# Redesigning a nanobody against the HPr-like protein Crh

The surface of Crh that this nanobody covered in the starting model combined a nonpolar helical patch, the edge of a β-strand and nearby acidic side chains. The target came from Oscillospiraceae. Nothing was measured: all structures and outcomes were computed predictions.

Target sequence: MIRVKITDRNGLHARPAGLVTSIAQAYPGEVFLEKGHERCNAKNIFAVMALEAEYGDFVNVIACGKNSEKIEKEIEKAIQGFDEASSGERSF

Starting nanobody: QVQLQESGGGLVQAGGSLRLSCAASGTTSRIKAMGWYRQAPGKEREFVATITRGGRIFYADSVKGRFTISRDNAKNTVYLQMNSLKPEDTAVYYCAVAILSPDTGYELIIYWGQGTQVTVSS

In silico complex, binder last:
Amino acid sequence: MIRVKITDRNGLHARPAGLVTSIAQAYPGEVFLEKGHERCNAKNIFAVMALEAEYGDFVNVIACGKNSEKIEKEIEKAIQGFDEASSGERSF
Amino acid sequence: QVQLQESGGGLVQAGGSLRLSCAASGTTSRIKAMGWYRQAPGKEREFVATITRGGRIFYADSVKGRFTISRDNAKNTVYLQMNSLKPEDTAVYYCAVAILSPDTGYELIIYWGQGTQVTVSS
């Protein structure tokens, strides 16, 4: 489990929420997001959006299984607007 | 307990438009988001669009720019305006809500209706 501060001024909006969900769906174990006393399945974009995590909020990222720490850190980067896996820009 | 009533499905020609509605009734205070999923024959149910209680909107890439989600908070009703319809949009469309579980009080769970058929002919 890691605790992530939302540093994007738009919060956990559609773009980072979609990235989080994609990372979670590719991971075979369970992944949860938790804000305050609310928890959701991170594999479900509908539930991730429903958390309504805002700028300055803290979200716990909880992965269960092998390589959980790696997946939790990838999700942290997605939440904060850093996309290590596809940082290359396609020209046009 | 929440009840969802969908309407507005039907048959339309490619390039046409339809508007779906879903009214929520019952104990609606736990609803955090409303939206739509769809399921084409032989395929898995896929996310289409959501609008949160705070007004945030997310669309699936396949419908972005063609579909518009909106809601009427006074009626606990969500709408899906579907424009420029294609045969591949043919599916059963399910209204969905994200609700705080009455059993746990903290888990967000998805509840959805019985669905409405949308058929887009070429």

Residues are numbered sequentially along each chain, not by an antibody scheme. Each mutant was made from, and compared with, the best design so far, called the incumbent. All changes were in the binder, and target residues are marked as Crh's.

## Mutant 1: R53E + F58L

R53E + F58L was introduced in CDR2, and the predicted outcome for binding was essentially no change. Leu58 covered Crh Ala14, Ile45 and Met49 as phenylalanine had. Arg53 had only grazed Crh Glu52, which may explain why a like charge there was tolerated. The starting design remained the incumbent.

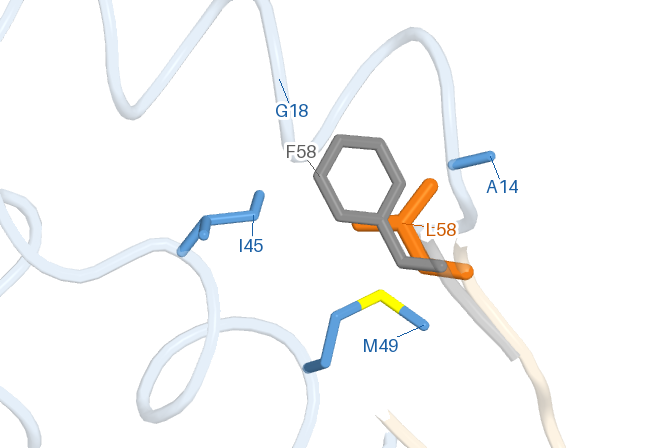
F58L beside Crh Ala14, Ile45 and Met49, with the old side chain gray, the new one orange and the target blue. Throughout, dashed lines are the polar contacts of just the one model drawn; the text counts only contacts that most of the models share.

## Mutant 2: A33I + T52W + R56H + F58L

The thing to know about A33I + T52W + R56H + F58L was that it greatly weakened the modelled interaction. Ile33 added contact with Crh Met49, but CDR2 loosened. Trp52 lost threonine's hydrogen bond to Crh Glu52, His56 lacked arginine's salt bridge to Crh Glu54, and Leu58 kept only Crh Ala14. Since Leu58 had been tolerated before, the other changes were likelier causes.

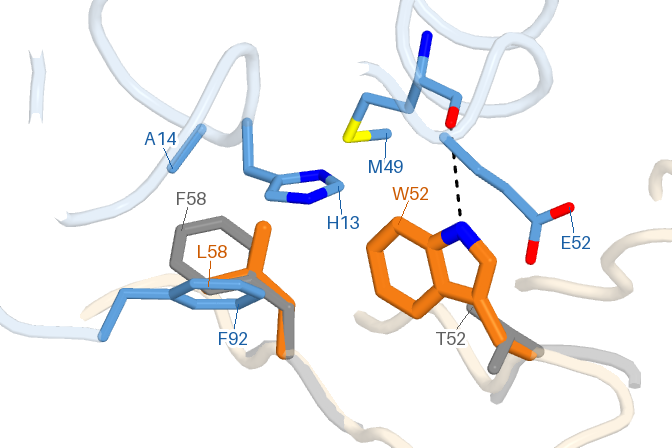
F58L and T52W near Crh Ala14, Met49 and Glu52, with the old binder laid onto the new pose.

## Mutant 3: R56K + Y106I

If tested, R56K + Y106I was expected to come out behind the incumbent. Arg56 had hydrogen-bonded to the backbone of Crh Asn10 and Ala53 and paired with Crh Glu54, whereas lysine hardly reached them. In CDR3, Ile106 kept the backbone bond to Crh Arg39 but leaned on Crh His37 instead. Charge alone apparently could not replace arginine's longer reach and multiple hydrogen-bond donors.

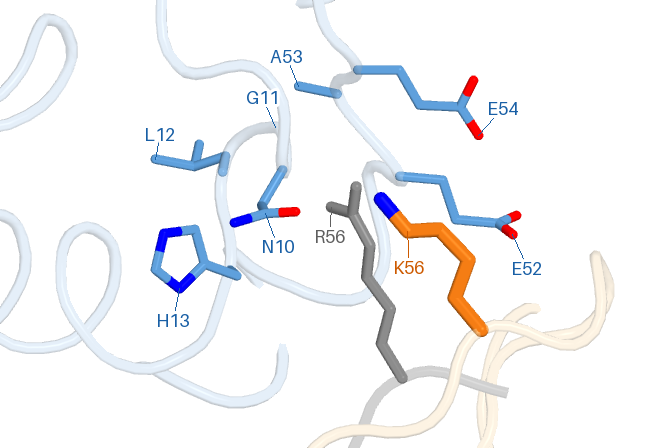
R56K near Crh Asn10, Ala53 and Glu54.

## Mutant 4: K32G + G35A + T50I + A98L

Per the model, K32G + G35A + T50I + A98L probably lowered affinity sharply. No reliable complex emerged, so new contacts could not be read. Glycine removed the salt bridge from CDR1's Lys32 to Crh Glu38, while the other changes enlarged residues around Crh Phe46, possibly crowding it.

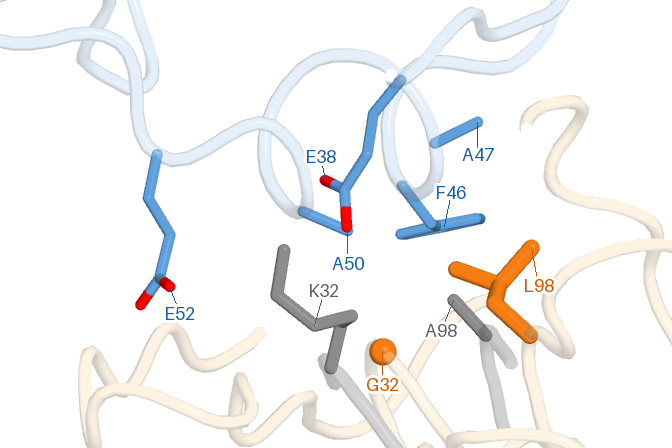
A98L and K32G near Crh Glu38, Phe46 and Ala50.

## Mutant 5: T52G + R56V

T52G + R56V was made in CDR2, and the predicted outcome was a steep decline in binding. Gly52 gave up threonine's contact with Crh Met49 and hydrogen bond to Crh Glu52. Val56 met Crh Glu52 but lost arginine's polar links, and a new salt bridge from Lys32 to that glutamate evidently did not compensate.

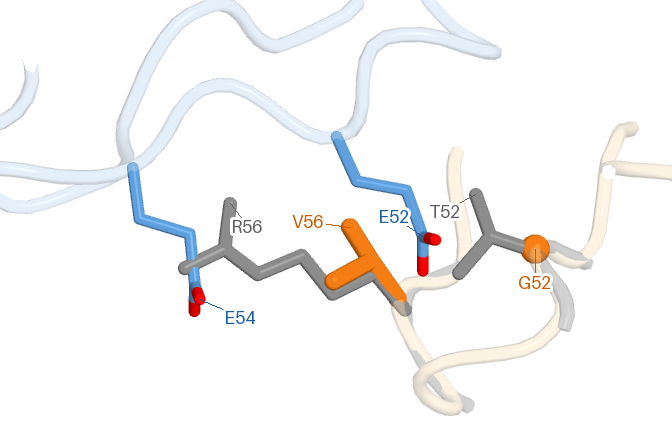
R56V and T52G near Crh Glu52 and Glu54, with the old binder laid onto the new pose.

## Mutant 6: T52I + A96F

The main point about T52I + A96F was that it severely weakened the predicted interaction. The model could not place the binder with confidence. Isoleucine removed the hydroxyl that had bonded to Crh Glu52, and phenylalanine put a large ring where CDR3's Ala96 had met Crh Phe46. Either could have been responsible.

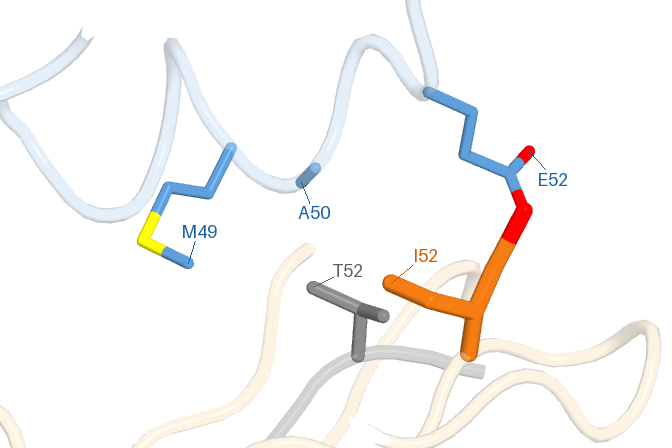
T52I near Crh Met49, Ala50 and Glu52.

## Mutant 7: L100R + Y106F

In a test, L100R + Y106F was expected to finish ahead of the incumbent. Leu100 had merely rested against Crh Glu38, and arginine added a salt bridge, a plausible source of the gain. Phe106 preserved tyrosine's contacts with Crh Arg39. Elsewhere, Arg56 reached Crh His13 and Thr52 lost its hydrogen bond. This mutant became the incumbent.

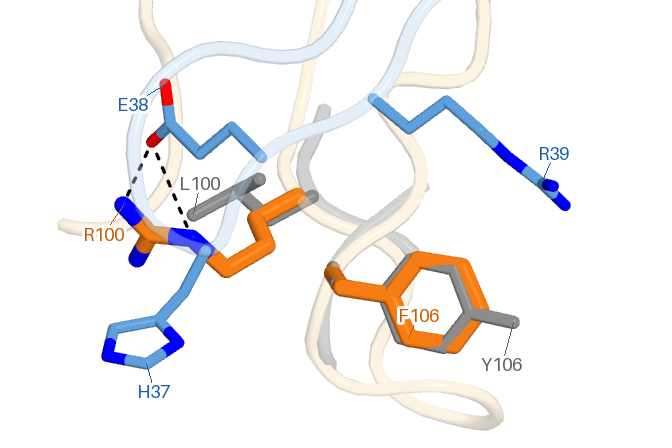
Y106F and L100R beside Crh His37, Glu38 and Arg39.

## Mutant 8: G105N + F106Y

According to the model, G105N + F106Y probably reduced affinity. Both CDR3 positions kept their contacts, 105 brushing Crh His37 and 106 bonding to Crh Arg39. Farther off, Thr52 regained its hydrogen bond and Phe58 left Crh Gly18. These contacts did not clearly explain the decline.

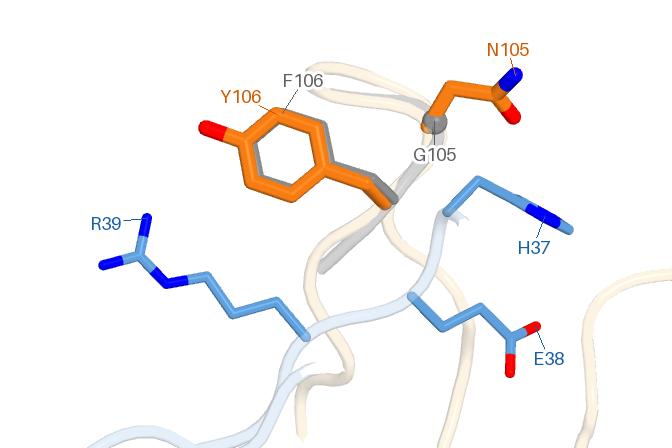
F106Y and G105N beside Crh His37, Glu38 and Arg39.

## Mutant 9: K32Y + G35K + V97I + L108Q

K32Y + G35K + V97I + L108Q was introduced, and predicted binding fell steeply. No dependable pose was found. The changes removed Lys32's charge, enlarged residues at the fringe of Crh Phe46, and made position 108 polar where leucine had lain against Crh Cys40, Ala50 and Leu51. Their effects could not be separated.

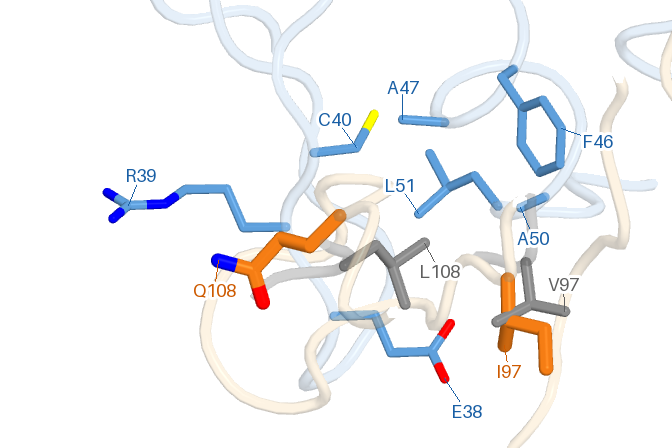
L108Q and V97I near Crh Cys40, Phe46, Ala50 and Leu51, with the mutant laid onto the earlier design's pose.

## Mutant 10: A33S + I57V

The thing to note about A33S + I57V was that it weakened the computed interaction. In CDR1, Ser33 traded alanine's nonpolar contact with Crh Phe46 for a hydrogen bond to its backbone, perhaps too little return for burying a hydroxyl. Val57 stayed peripheral, like isoleucine, and Arg56 lost Crh His13.

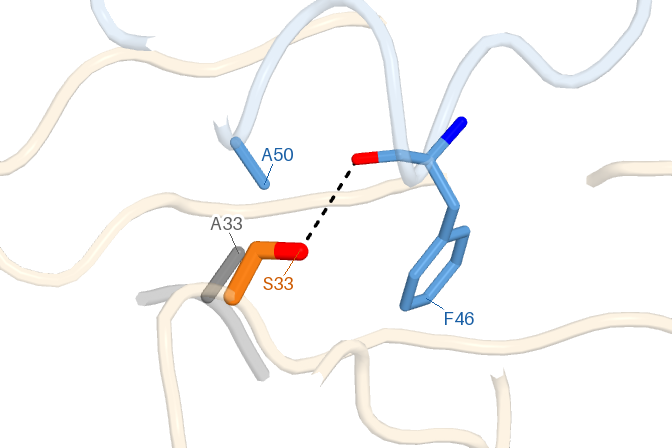
A33S beside Crh Phe46 and Ala50.

## Mutant 11: A33F + R53Y + F106Q + E107Q

If tested, A33F + R53Y + F106Q + E107Q was predicted to fall far behind the incumbent. The model gave no trustworthy arrangement. Positions 53 and 107 had been marginal, so likelier causes were crowding of Crh Phe46 and Ala50 by Phe33, or loss of the Phe106 ring beside Crh Arg39.

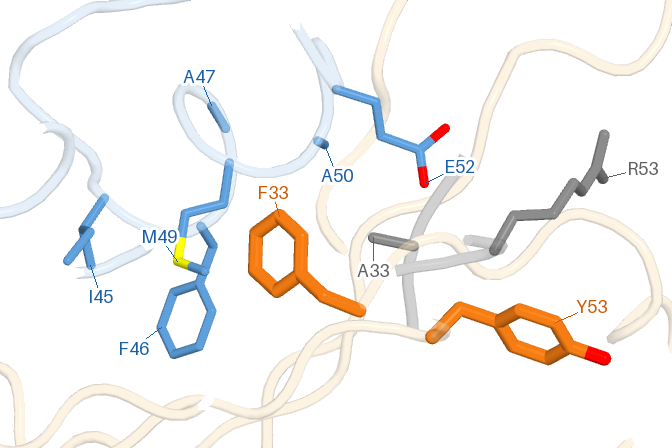
A33F and R53Y near Crh Phe46, Ala50 and Glu52.

## Mutant 12: T52I + R56S

Per the model, T52I + R56S probably cut affinity heavily. Ile52 still met Crh Met49 and Glu52, but Ser56 held none of arginine's contacts with Crh Asn10, His13 and Ala53. Lys32 and Ala33 also slipped off Crh Ala50, suggesting that the disturbance spread beyond CDR2.

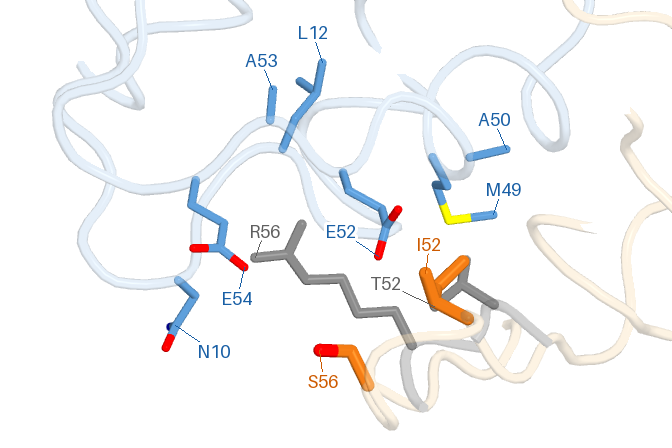
R56S and T52I near Crh Asn10, Met49, Glu52 and Ala53.

## Mutant 13: F58Y + E107W

F58Y + E107W was made, and the predicted outcome for binding was an improvement. Tyr58 retained phenylalanine's contacts with Crh Ala14, Gly18, Ile45 and Met49. Glu107 had scarcely met the target, whereas tryptophan spread across Crh Phe32, Arg39 and Cys40, with Phe106 shifting toward Crh His37. That newly covered strand surface was the likelier benefit. This mutant became the incumbent.

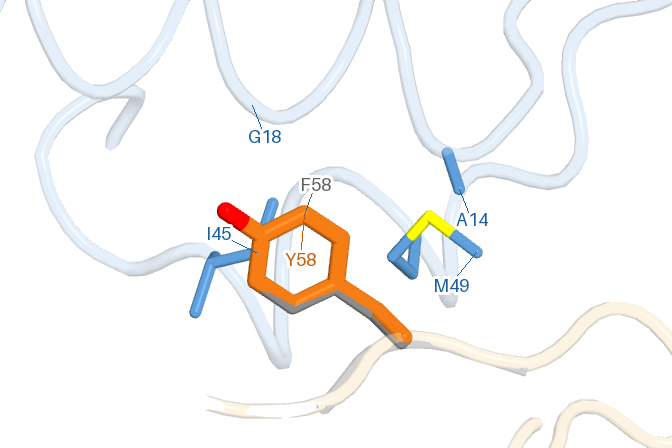
F58Y against Crh Ala14, Gly18, Ile45 and Met49.

## Mutant 14: A33G + G54R

The notable thing about A33G + G54R was that it left the predicted interaction about the same. Arg54 kept glycine's backbone bond to Crh Glu52 and added a salt bridge to Crh Glu54, while Gly33 lost alanine's contact with Crh Ala50. A gain and a loss may have cancelled. The incumbent stayed.

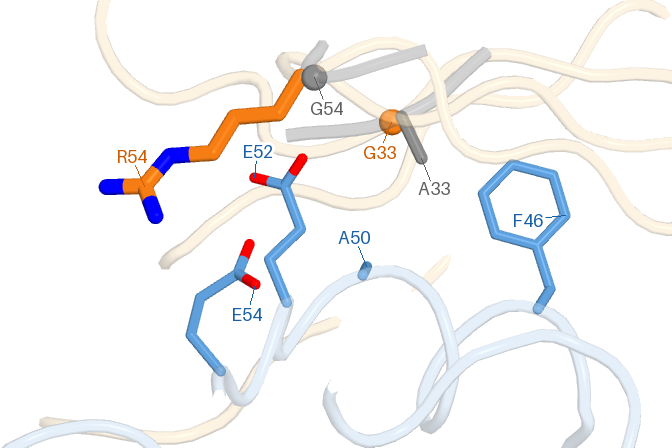
G54R and A33G near Crh Phe46, Ala50, Glu52 and Glu54.

## Mutant 15: L108K + I110W

On testing, L108K + I110W was expected to trail the incumbent badly. Leu108 had joined the backbone of Crh Arg39 and nestled against Crh Cys40, Ala50 and Leu51, while Ile110 had touched Crh Phe46. Neither replacement held a lasting contact. Added charge and bulk probably displaced this stretch of CDR3 from its nonpolar seat.

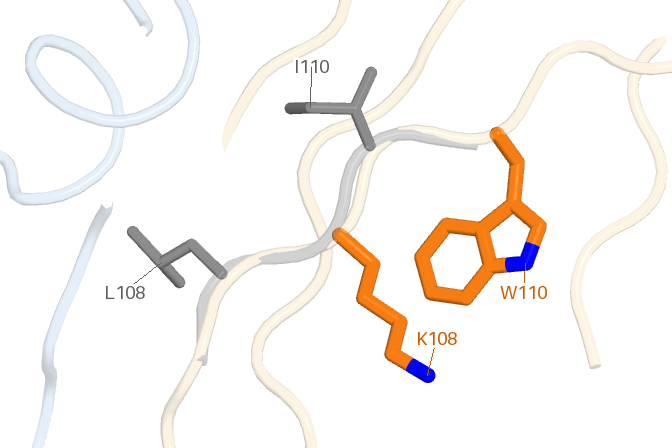
L108K and I110W, with the old binder laid onto the new pose and no target residue close enough to draw.

## Mutant 16: T52N + G54R + I99L + S101N

By the model's estimate, T52N + G54R + I99L + S101N probably boosted affinity. Asn52 exchanged threonine's packing against Crh Met49 for a hydrogen bond to its backbone. Arg54 again paired with Crh Glu54, this time with Ala33 intact, and Lys32 gained a salt bridge to Crh Glu52. Positions 99 and 101 stayed off the interface, so the richer polar network seemed the likeliest explanation. This mutant became the incumbent.

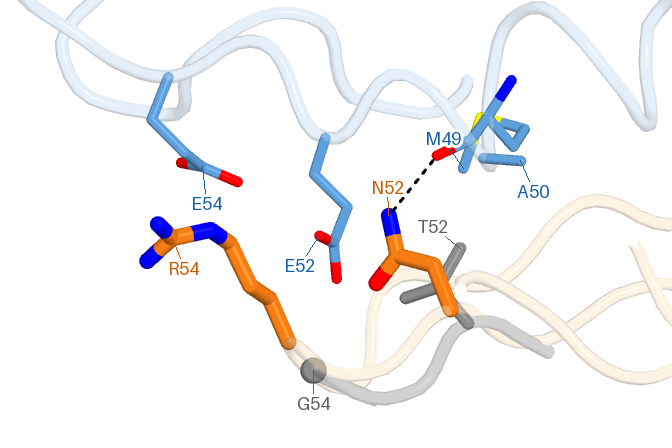
T52N and G54R beside Crh Met49, Glu52 and Glu54.

## Mutant 17: R53Y + R54P + A96G + L108Y

R53Y + R54P + A96G + L108Y was introduced, and the outcome was a large predicted decline. Replacing Arg53 and Arg54 removed their salt bridges to Crh Glu52 and Glu54, and Gly96 receded from Crh Phe46. Tyr108 hydrogen-bonded to Crh Glu38 and Ala50 but lost leucine's backbone pairing with Crh Arg39. Lys32 lost its own bonds to Crh Glu38 and Ala50, perhaps displaced by the tyrosine.

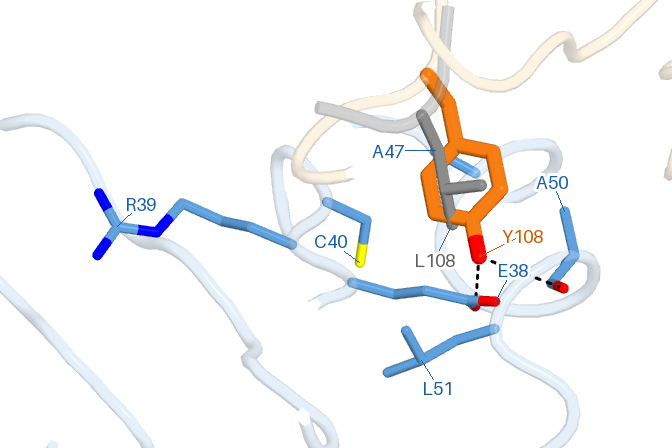
L108Y among Crh Glu38, Arg39, Ala50 and Leu51.

## Mutant 18: K32W + R54Y

What mattered about K32W + R54Y was that it drastically weakened the modelled interaction. No credible complex was obtained. Lys32 had bridged Crh Glu38 and Glu52, and Arg54 had paired with Crh Glu54. Neutral aromatic rings could not supply that charge complementarity, a likely reason for the loss.

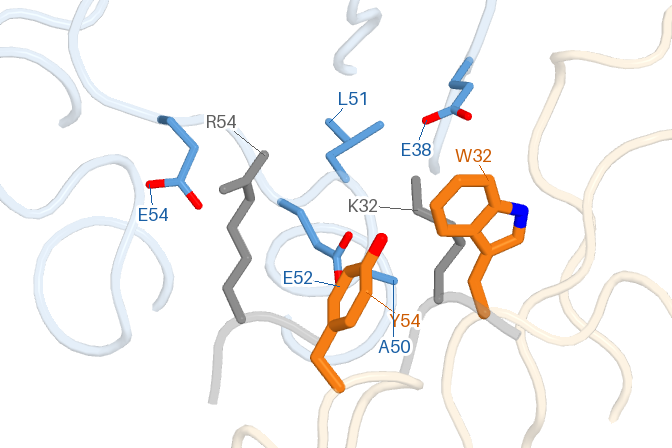
K32W and R54Y near Crh Glu38, Glu52 and Glu54.

## Mutant 19: K32F + L108Q

If tested, K32F + L108Q was expected to land well behind the incumbent, by a large margin. Phe32 touched Crh Ala50 but made none of lysine's polar bonds. Gln108 kept the backbone pairing and added hydrogen bonds to Crh Glu38 and Ala47, yet left Crh Ala50 and Leu51. Those bonds apparently could not repay the lost salt bridges and nonpolar packing.

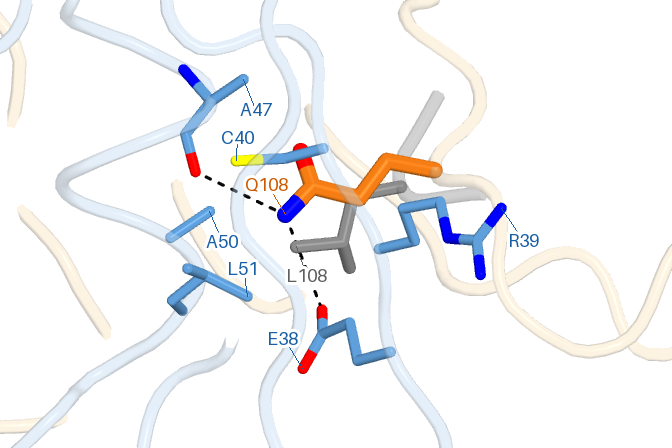
L108Q among Crh Glu38, Arg39, Ala47, Ala50 and Leu51.

## What the target asked of a binder

The best design was mutant 16, carrying T52N + G54R + F58Y + I99L + L100R + S101N + Y106F + E107W. It was predicted to bind far better than the starting nanobody, with a confidently modelled interface.

Final nanobody: QVQLQESGGGLVQAGGSLRLSCAASGTTSRIKAMGWYRQAPGKEREFVATINRRGRIYYADSVKGRFTISRDNAKNTVYLQMNSLKPEDTAVYYCAVALRNPDTGFWLIIYWGQGTQVTVSS

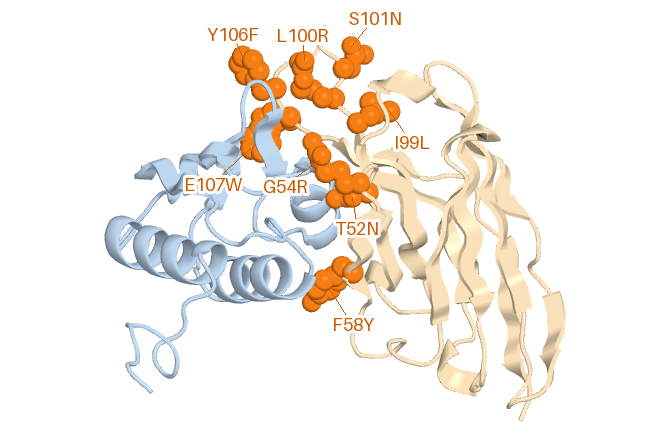
The final complex, with Crh pale blue, the binder pale orange and side chains that differ from the start as orange spheres.

The predictions favored a close nonpolar fit around Crh Phe46. The binder's Ala33, Thr50, Ala96 and Ala98 lined it with small side chains, backed by Ile110 and the framework's Tyr37 and Phe47. Tyr58 covered the neighboring Crh Ile45 and Met49, where phenylalanine or leucine could also serve.

Around this core, the model favored positive charge facing Crh Glu38, Glu52 and Glu54, supplied by the binder's Lys32, Arg53, Arg54 and Arg56. Arg100 also lay against Crh Glu38, although its salt bridge did not persist. Position 52 did best with a compact polar residue such as asparagine. Along the target's strand, the favored arrangement was backbone pairing of Phe106 and Leu108 with Crh Arg39, with the broad ring of Trp107 covering the adjacent surface.

Because changes always came in groups, these assignments remained inferences. The predictions argued against adding bulk around Crh Phe46, replacing the binder's Lys32 or Arg56, or exchanging its Leu108 for a polar, charged or aromatic side chain.